# Side-chain swaps in a nanobody against a Hymenobacteraceae viral A-type inclusion protein

Target sequence: MVGLCACLGCDRGNTVKVEKAPEKTRIDLLKDEVMAKHDSAMAKYGELYIERKRLSQQADSVPESNAALKEKYGESILALIKADDAMMQWMRSYQAPDSLSEDAALQYLQKEKQEIEVIQQQIKTSLAKAKALNLPKK

Starting nanobody, numbered sequentially like the target: QVQLQESGGGLVQAGGSLRLSCVASGRISSSDVMVWFRQAPGKERKFVAAIWEGNIKDAESVKGRFTISRDNAKNTVHLQMNSLKPEDTAVYYCHSVDREIGEPYWGKGTQVTVSS

Predicted complex (target, then binder):
Amino acid sequence: MVGLCACLGCDRGNTVKVEKAPEKTRIDLLKDEVMAKHDSAMAKYGELYIERKRLSQQADSVPESNAALKEKYGESILALIKADDAMMQWMRSYQAPDSLSEDAALQYLQKEKQEIEVIQQQIKTSLAKAKALNLPKK
Amino acid sequence: QVQLQESGGGLVQAGGSLRLSCVASGRISSSDVMVWFRQAPGKERKFVAAIWEGNIKDAESVKGRFTISRDNAKNTVHLQMNSLKPEDTAVYYCHSVDREIGEPYWGKGTQVTVSS
């Protein structure tokens, strides 16, 4: 949200700023994007543990003779654990780049945006895989 | 059954402040992830703030206005809410995840209503 010169399409009448609330910088906008993705991922974080507990309990009932189903439970549980670890490691390591130069801060934030996007997808995919997995009817 | 009990909600005018508390029936440790979520009527539950191992993360919508803190000696997590807006109206839920044993817990929620 950037204030513009009153002239439409004009390259004259440059940047006389209108006195109003401060506009967000490019860095502020990118910080907002990163944190919005973080917040969305965290809204689903507890579901990782709900599904992990459900799958662990169900896995105890899978007969040893059904190795394929046992493997699917193991893979799904592992995916949930990996998504958890990735989310918490990202949260532990991320710091707003308030002490970096403008160029370094933008580069850092673009990298962190890509990383949190991967984590969002990891959470989404691991949850979908878990929710699709159930014991067959006896 | 582990319980989390929220308190401190209520009706407040825009610009006002509230302090929410969440008391756990069992011990909480610094390794637990303690989270505040909120849910407005007809909407999905949204992340507000989290605290774990001395780290804090806030939602963009509350950044600079809300502060999460933890008192492990009292098994309590707080959410100090300043400069409240009508958009903050929601039921606020405390959520804990014991990462050591993998157990999540939810409180029953406390209503916050901000009038204009």

All structures and binding outcomes here were predicted from modelled complexes, not measured.

## Round 1: K57->Y + G102->M

K57->Y + G102->M, placed in the starting design, shifted predicted binding sharply for the worse. In CDR2, K57 had lain against target H38 and M91 and hydrogen-bonded to the backbone of M91 and Y94, while G102 in CDR3 only grazed target Y49. The variant could not be placed reliably on the target, so neither swap could be singled out, and both were dropped.

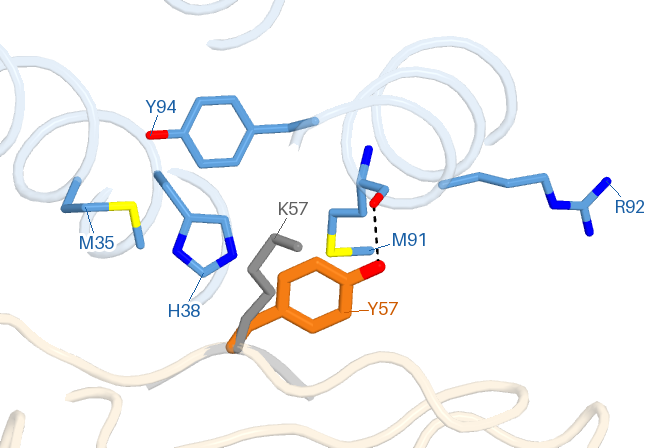
K57->Y near target H38, M91 and Y94, with the old side chain gray, the new one orange and target residues blue. Each close-up shows one of several predicted models, with close polar atoms joined by dashes; the text goes by what most predictions agree on, which may be fewer bonds.

## Round 2: P104->G

P104->G was evaluated next, and the prediction was strongly favorable. The CDR3 proline had rested on target Y49. Glycine hardly reached that ring, but binder H95 now met target G46. Removing the rigid proline may have let the loop settle closer to the helix. This became the running best.

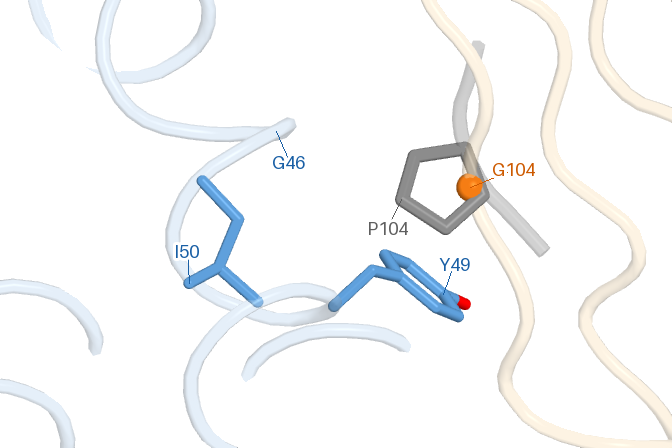
P104->G beside target G46, Y49 and I50.

## Round 3: W52->F + K57->Q

For the W52->F + K57->Q variant, the predicted strength of binding grew. The smaller CDR2 ring kept tryptophan's contacts with target M88, M91 and R92. Q57 lay against target H38 and M91, though without lysine's backbone hydrogen bonds. Binder V33, V35 and N55 picked up target Y45, M42 and M91, respectively. That suggested a snugger fit, which could not be assigned to either swap alone. Both were carried forward.

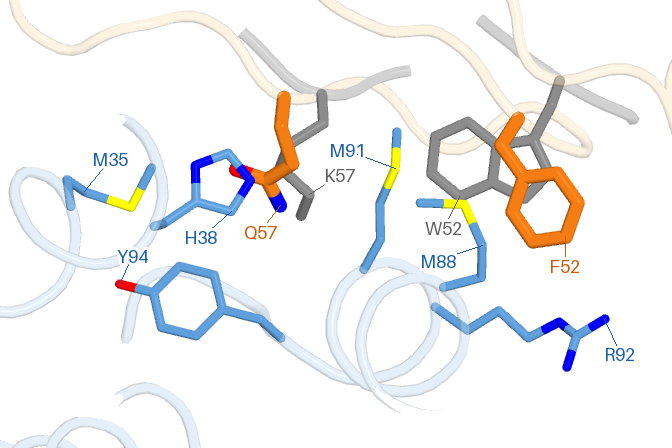
W52->F + K57->Q with target H38, M88, M91, R92 and Y94.

## Round 4: N55->Y + G104->V

Upon N55->Y + G104->V, the complex was predicted to form more readily. In CDR2, position 55 traded asparagine's contact with target M91 for a tyrosine lying against R92. V104 reached target G46 and I50, plausibly because a helical glycine leaves room for a compact hydrophobic group.

Binder Q57 also gained hydrogen bonds to the backbone of target M91 and Y94. Framework E60 gained target K31 but lost its backbone hydrogen bond to D39, and binder V35 and H95 lost their recent contacts. The pair joined the running best.

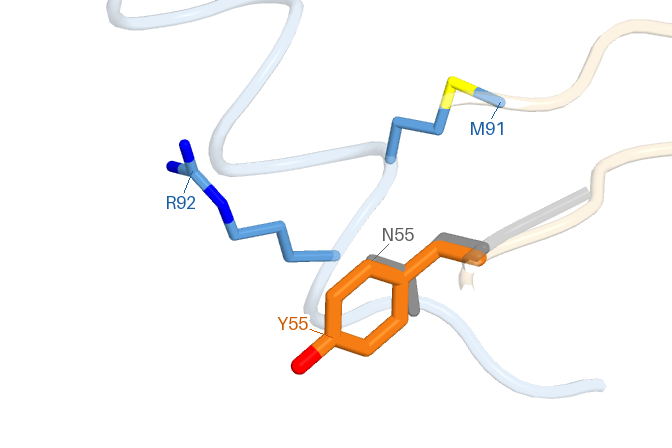
N55->Y beside target M91 and R92.

## Round 5: Y55->L + I56->L

The binder bearing Y55->L + I56->L was predicted to engage the target far less tightly than the running best. L55 still met target R92, but position 56 lost its faint contact with M91. Binder Q57 lost its hydrogen bond to target Y94, E60 its contact with M35, and R99 its salt bridge with D85. The disturbance seemed to spread well beyond CDR2, and neither swap was kept.

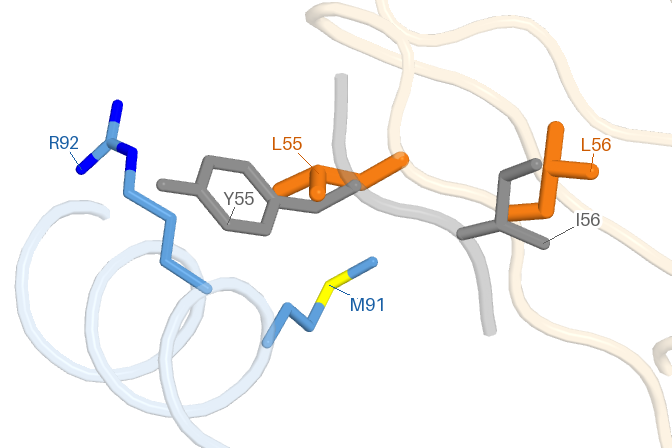
Y55->L + I56->L near target M91 and R92.

## Round 6: V97->L

The V97->L form gripped the target much less tightly in the prediction. Like valine, leucine at this CDR3 position sat against target Y45 and Y49. However, binder V33 and R99 lost their respective contact and hydrogen bond with Y45, and Q57 left target H38, although V35 regained M42. The longer side chain probably crowded the tyrosines and displaced its neighbors. Valine stayed.

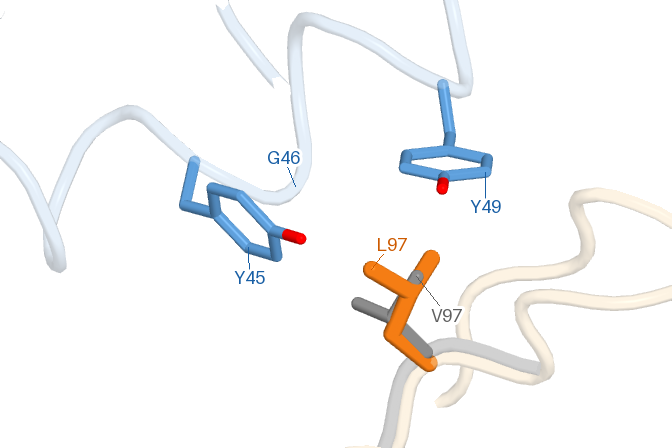
V97->L against target Y45, G46 and Y49.

## Round 7: D58->L + R99->E

D58->L + R99->E, placed in the running best, shifted predicted binding heavily in the unfavorable direction. Position 58 in CDR2 only brushed target M35 either way. In CDR3, R99 had formed salt bridges with target D84 and D85, hydrogen-bonded to Y45 and Y49, and lain against Y49 and M88. Glutamate kept only the Y49 interactions and brought a negative charge close to D84. Charge reversal was the likelier cause, though this round did not isolate it. Both swaps were discarded.

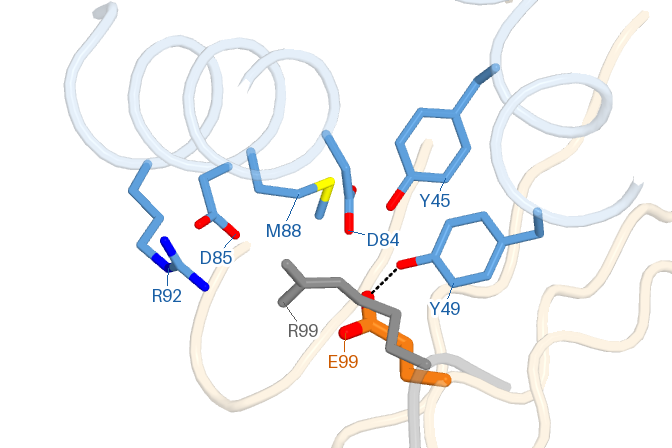
R99->E among target Y45, Y49, D84, D85 and M88.

## Round 8: F52->G + G54->V

For F52->G + G54->V, the computed verdict was strongly unfavorable. F52 had covered target M88, M91 and R92, whereas its CDR2 neighbor G54 had made no lasting contact. No dependable binding arrangement emerged for the variant. Losing the ring could have emptied a hydrophobic contact, and valine could have strained the loop, but both remained conjecture. The running best stood.

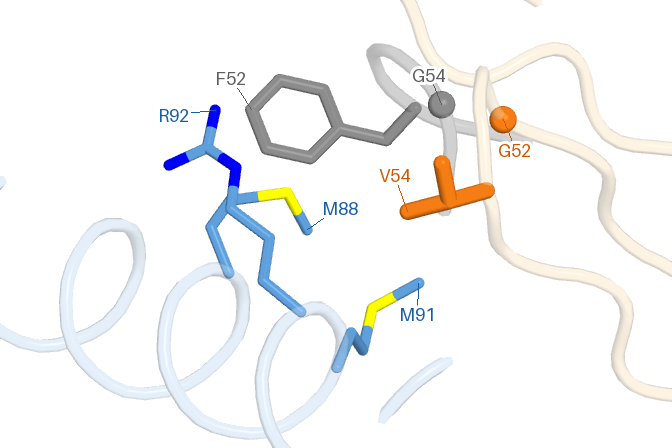
F52->G + G54->V near target M88, M91 and R92.

## Round 9: F52->A + Q57->T

With F52->A + Q57->T, the predicted strength of binding shrank greatly. Alanine scarcely reached target M88 and M91 and no longer met R92. T57 stayed against target H38 and M91 and hydrogen-bonded to H38, but lost the backbone bonds to M91 and Y94. Binder K63 also came near the like-charged target K31. Both new side chains were probably too short for their predecessors' roles, and neither was retained.

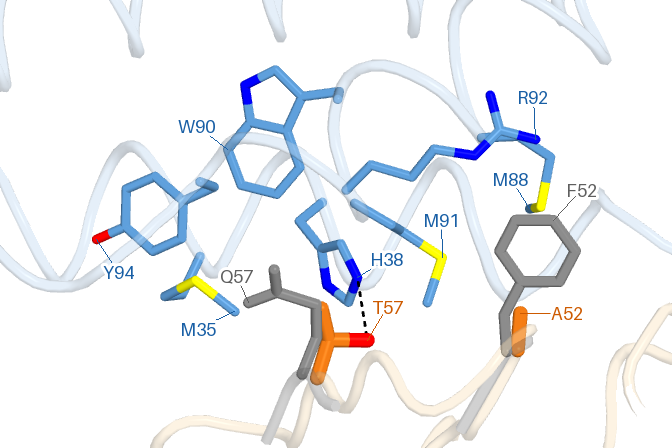
F52->A + Q57->T with target H38, M88, M91, R92 and Y94.

## Round 10: V104->Y

Upon V104->Y, the modelled complex formed far less readily. Tyrosine kept target I50 but left G46 for Y49 and K53. Binder R99 lost its hydrogen bonds to target Y45 and Y49, and E60 left K31. There were gains, including binder Y55 on target M91 and R99 on D84, but the bulky ring appeared to unsettle CDR3 more than they could offset. The swap was set aside.

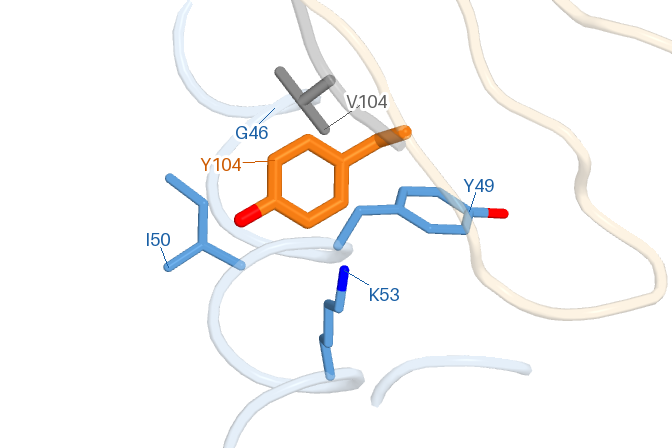
V104->Y beside target G46, Y49, I50 and K53.

## Round 11: Y55->N + V104->S

The binder bearing Y55->N + V104->S was expected to engage the target less tightly than the running best. N55 returned from target R92 to M91, and the small, polar S104 met Y49 instead of G46 and I50. The interface largely reverted to its round 3 pattern: binder V35, E60 and H95 recovered their earlier contacts, while Q57 lost its backbone hydrogen bonds. This supported the round 4 pair without separating its members, and that pair remained.

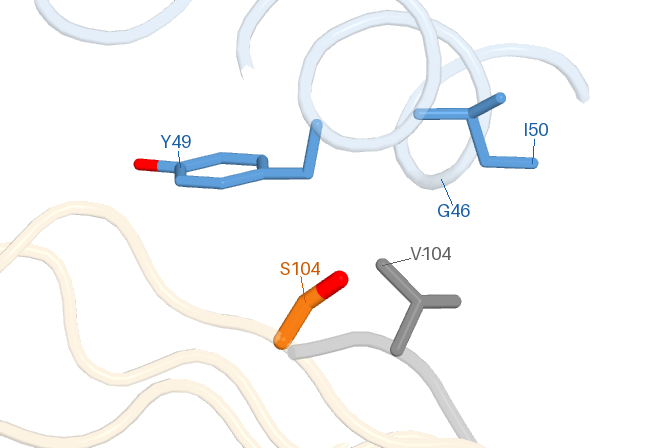
V104->S near target G46, Y49 and I50.

## Round 12: V104->A

The V104->A form was predicted to grip the target much less tightly. Alanine still touched target G46 but fell short of I50, and binder E103 moved against target K53. This single swap suggested that valine's reach to I50 mattered. The contacts did not explain why the drop was larger than with serine and N55 together. Valine was retained.

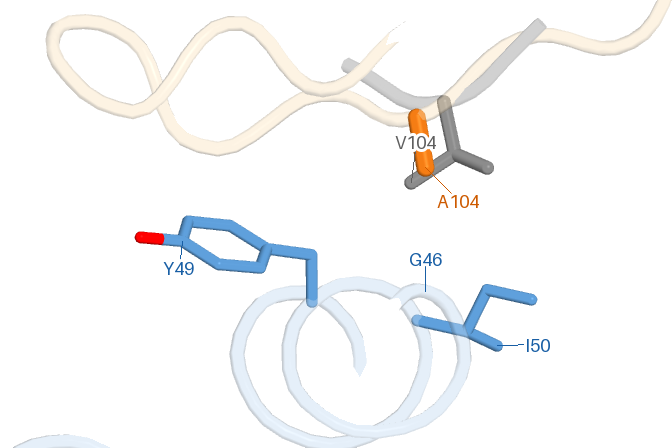
V104->A beside target G46, Y49 and I50.

## Round 13: Y55->R

Y55->R, placed in the running best, shifted predicted binding unfavorably. Arginine stayed against target R92 and added a hydrogen bond to its backbone. Meanwhile binder F52 lost R92, V33 lost target Y45, and Q57 lost its hydrogen bond to M91. The new bond apparently came at the expense of the surrounding fit, so the swap was not adopted.

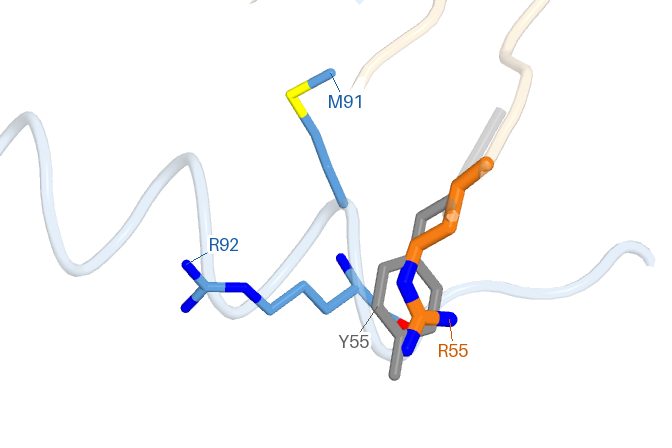
Y55->R with target M91 and R92.

## Round 14: Y55->D

Y55->D was evaluated, and the computed call was unfavorable. Aspartate touched target R92, as tyrosine had, but formed no salt bridge, and binder V33 lost target M88. Since neither charge helped here, tyrosine's broad ring seemed to suit R92 better than a charged group did. Y55 stayed.

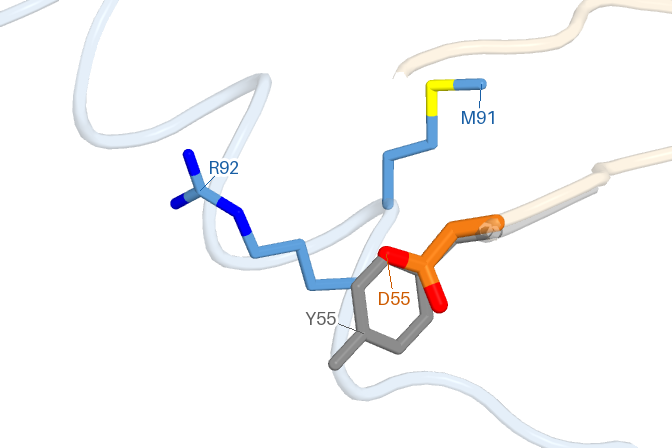
Y55->D with target M91 and R92.

## Round 15: Y55->R + V104->L

For the Y55->R + V104->L variant, predicted binding strength fell steeply. R55 again lay on target R92 and bonded to its backbone, and L104 kept valine's partners, G46 and I50. Binder V33 lost target Y45, F52 lost R92, and Q57 no longer rested on M91. The drop exceeded that of Y55->R alone, implying an extra cost from leucine that its own contacts did not explain. Neither swap was kept.

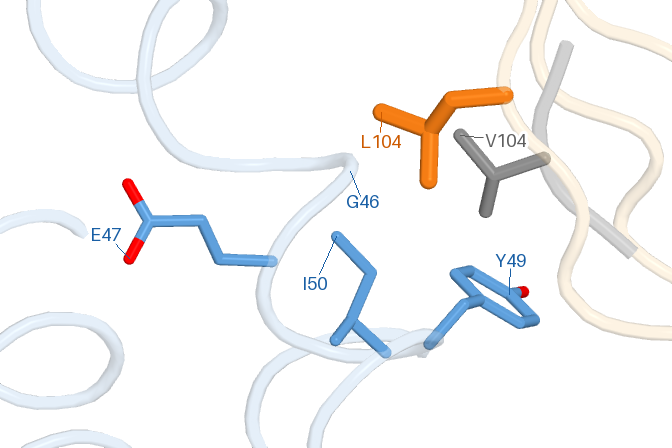
V104->L near target G46, E47, Y49 and I50.

## Round 16: E53->Y + V97->Y

Upon E53->Y + V97->Y, the complex was predicted to form much less readily. E53 in CDR2 had made a salt bridge with target R92, and V97 had fitted against target Y45 and Y49. The variant gave no trustworthy pose to inspect. Loss of the charge and crowding at position 97 were both plausible causes, and both swaps were dropped.

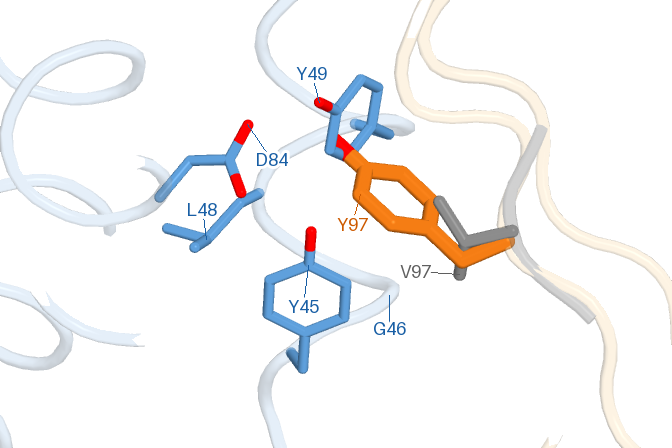
V97->Y, laid onto the earlier design's pose, near target Y45, G46 and Y49.

## Round 17: R99->S

The binder bearing R99->S engaged the target far less tightly in the model than the running best did. Serine only skimmed target Y49 and R52, giving up the salt bridges to D84 and D85 and the hydrogen bonds to Y45 and Y49. Binder V104 slid from target G46 toward Y49, V33 lost M88, and E60 lost K31. A large loss without any added negative charge suggested that arginine itself anchored this region. R99 stayed.

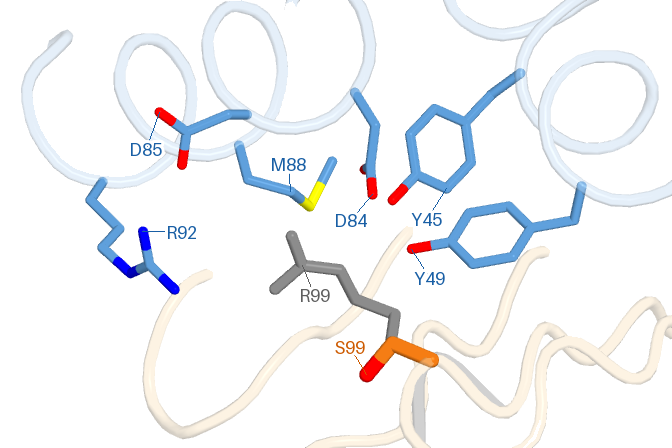
R99->S among target Y45, Y49, D84, D85 and M88.

## The design with W52->F + N55->Y + K57->Q + P104->V

The overall best was the round 4 design. It had a confidently modelled interface and was predicted to bind far better than the start.

Final sequence: QVQLQESGGGLVQAGGSLRLSCVASGRISSSDVMVWFRQAPGKERKFVAAIFEGYIQDAESVKGRFTISRDNAKNTVHLQMNSLKPEDTAVYYCHSVDREIGEVYWGKGTQVTVSS

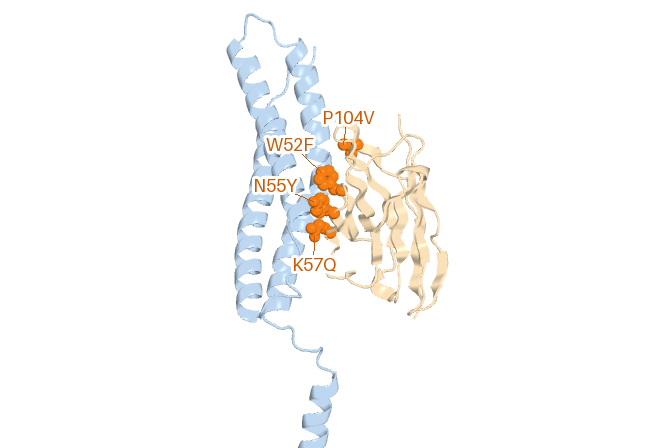
The whole final complex, with the target pale blue, the binder pale orange and side chains that differ from the start as orange spheres.

## What this target wants

The predictions favored a binder that covered the target's helical, methionine-rich surface with closely fitted side chains. In CDR3, that meant arginine at 99, reaching target D84, D85, Y45 and Y49. It also meant compact valines at 97, against Y45 and Y49, and at 104, against G46 and I50.

In CDR2, the favored combination was phenylalanine at 52 over target M88 and M91, tyrosine at 55 against R92, and glutamine at 57 bonding to the backbone of M91 and Y94. The preferences at 52 and 57 rested only on paired swaps.

Binder V33, F37 and F47 supplied further hydrophobic contact around target Y45, M88 and M42, while E53 and E103 formed salt bridges with target R92 and K53. None of these was tested alone.

The predictions argued against replacing R99, enlarging V97, and moving to either a smaller or a larger side chain than valine at 104. They also disfavored a charge at 55 and pairs of swaps that removed the ring at 52.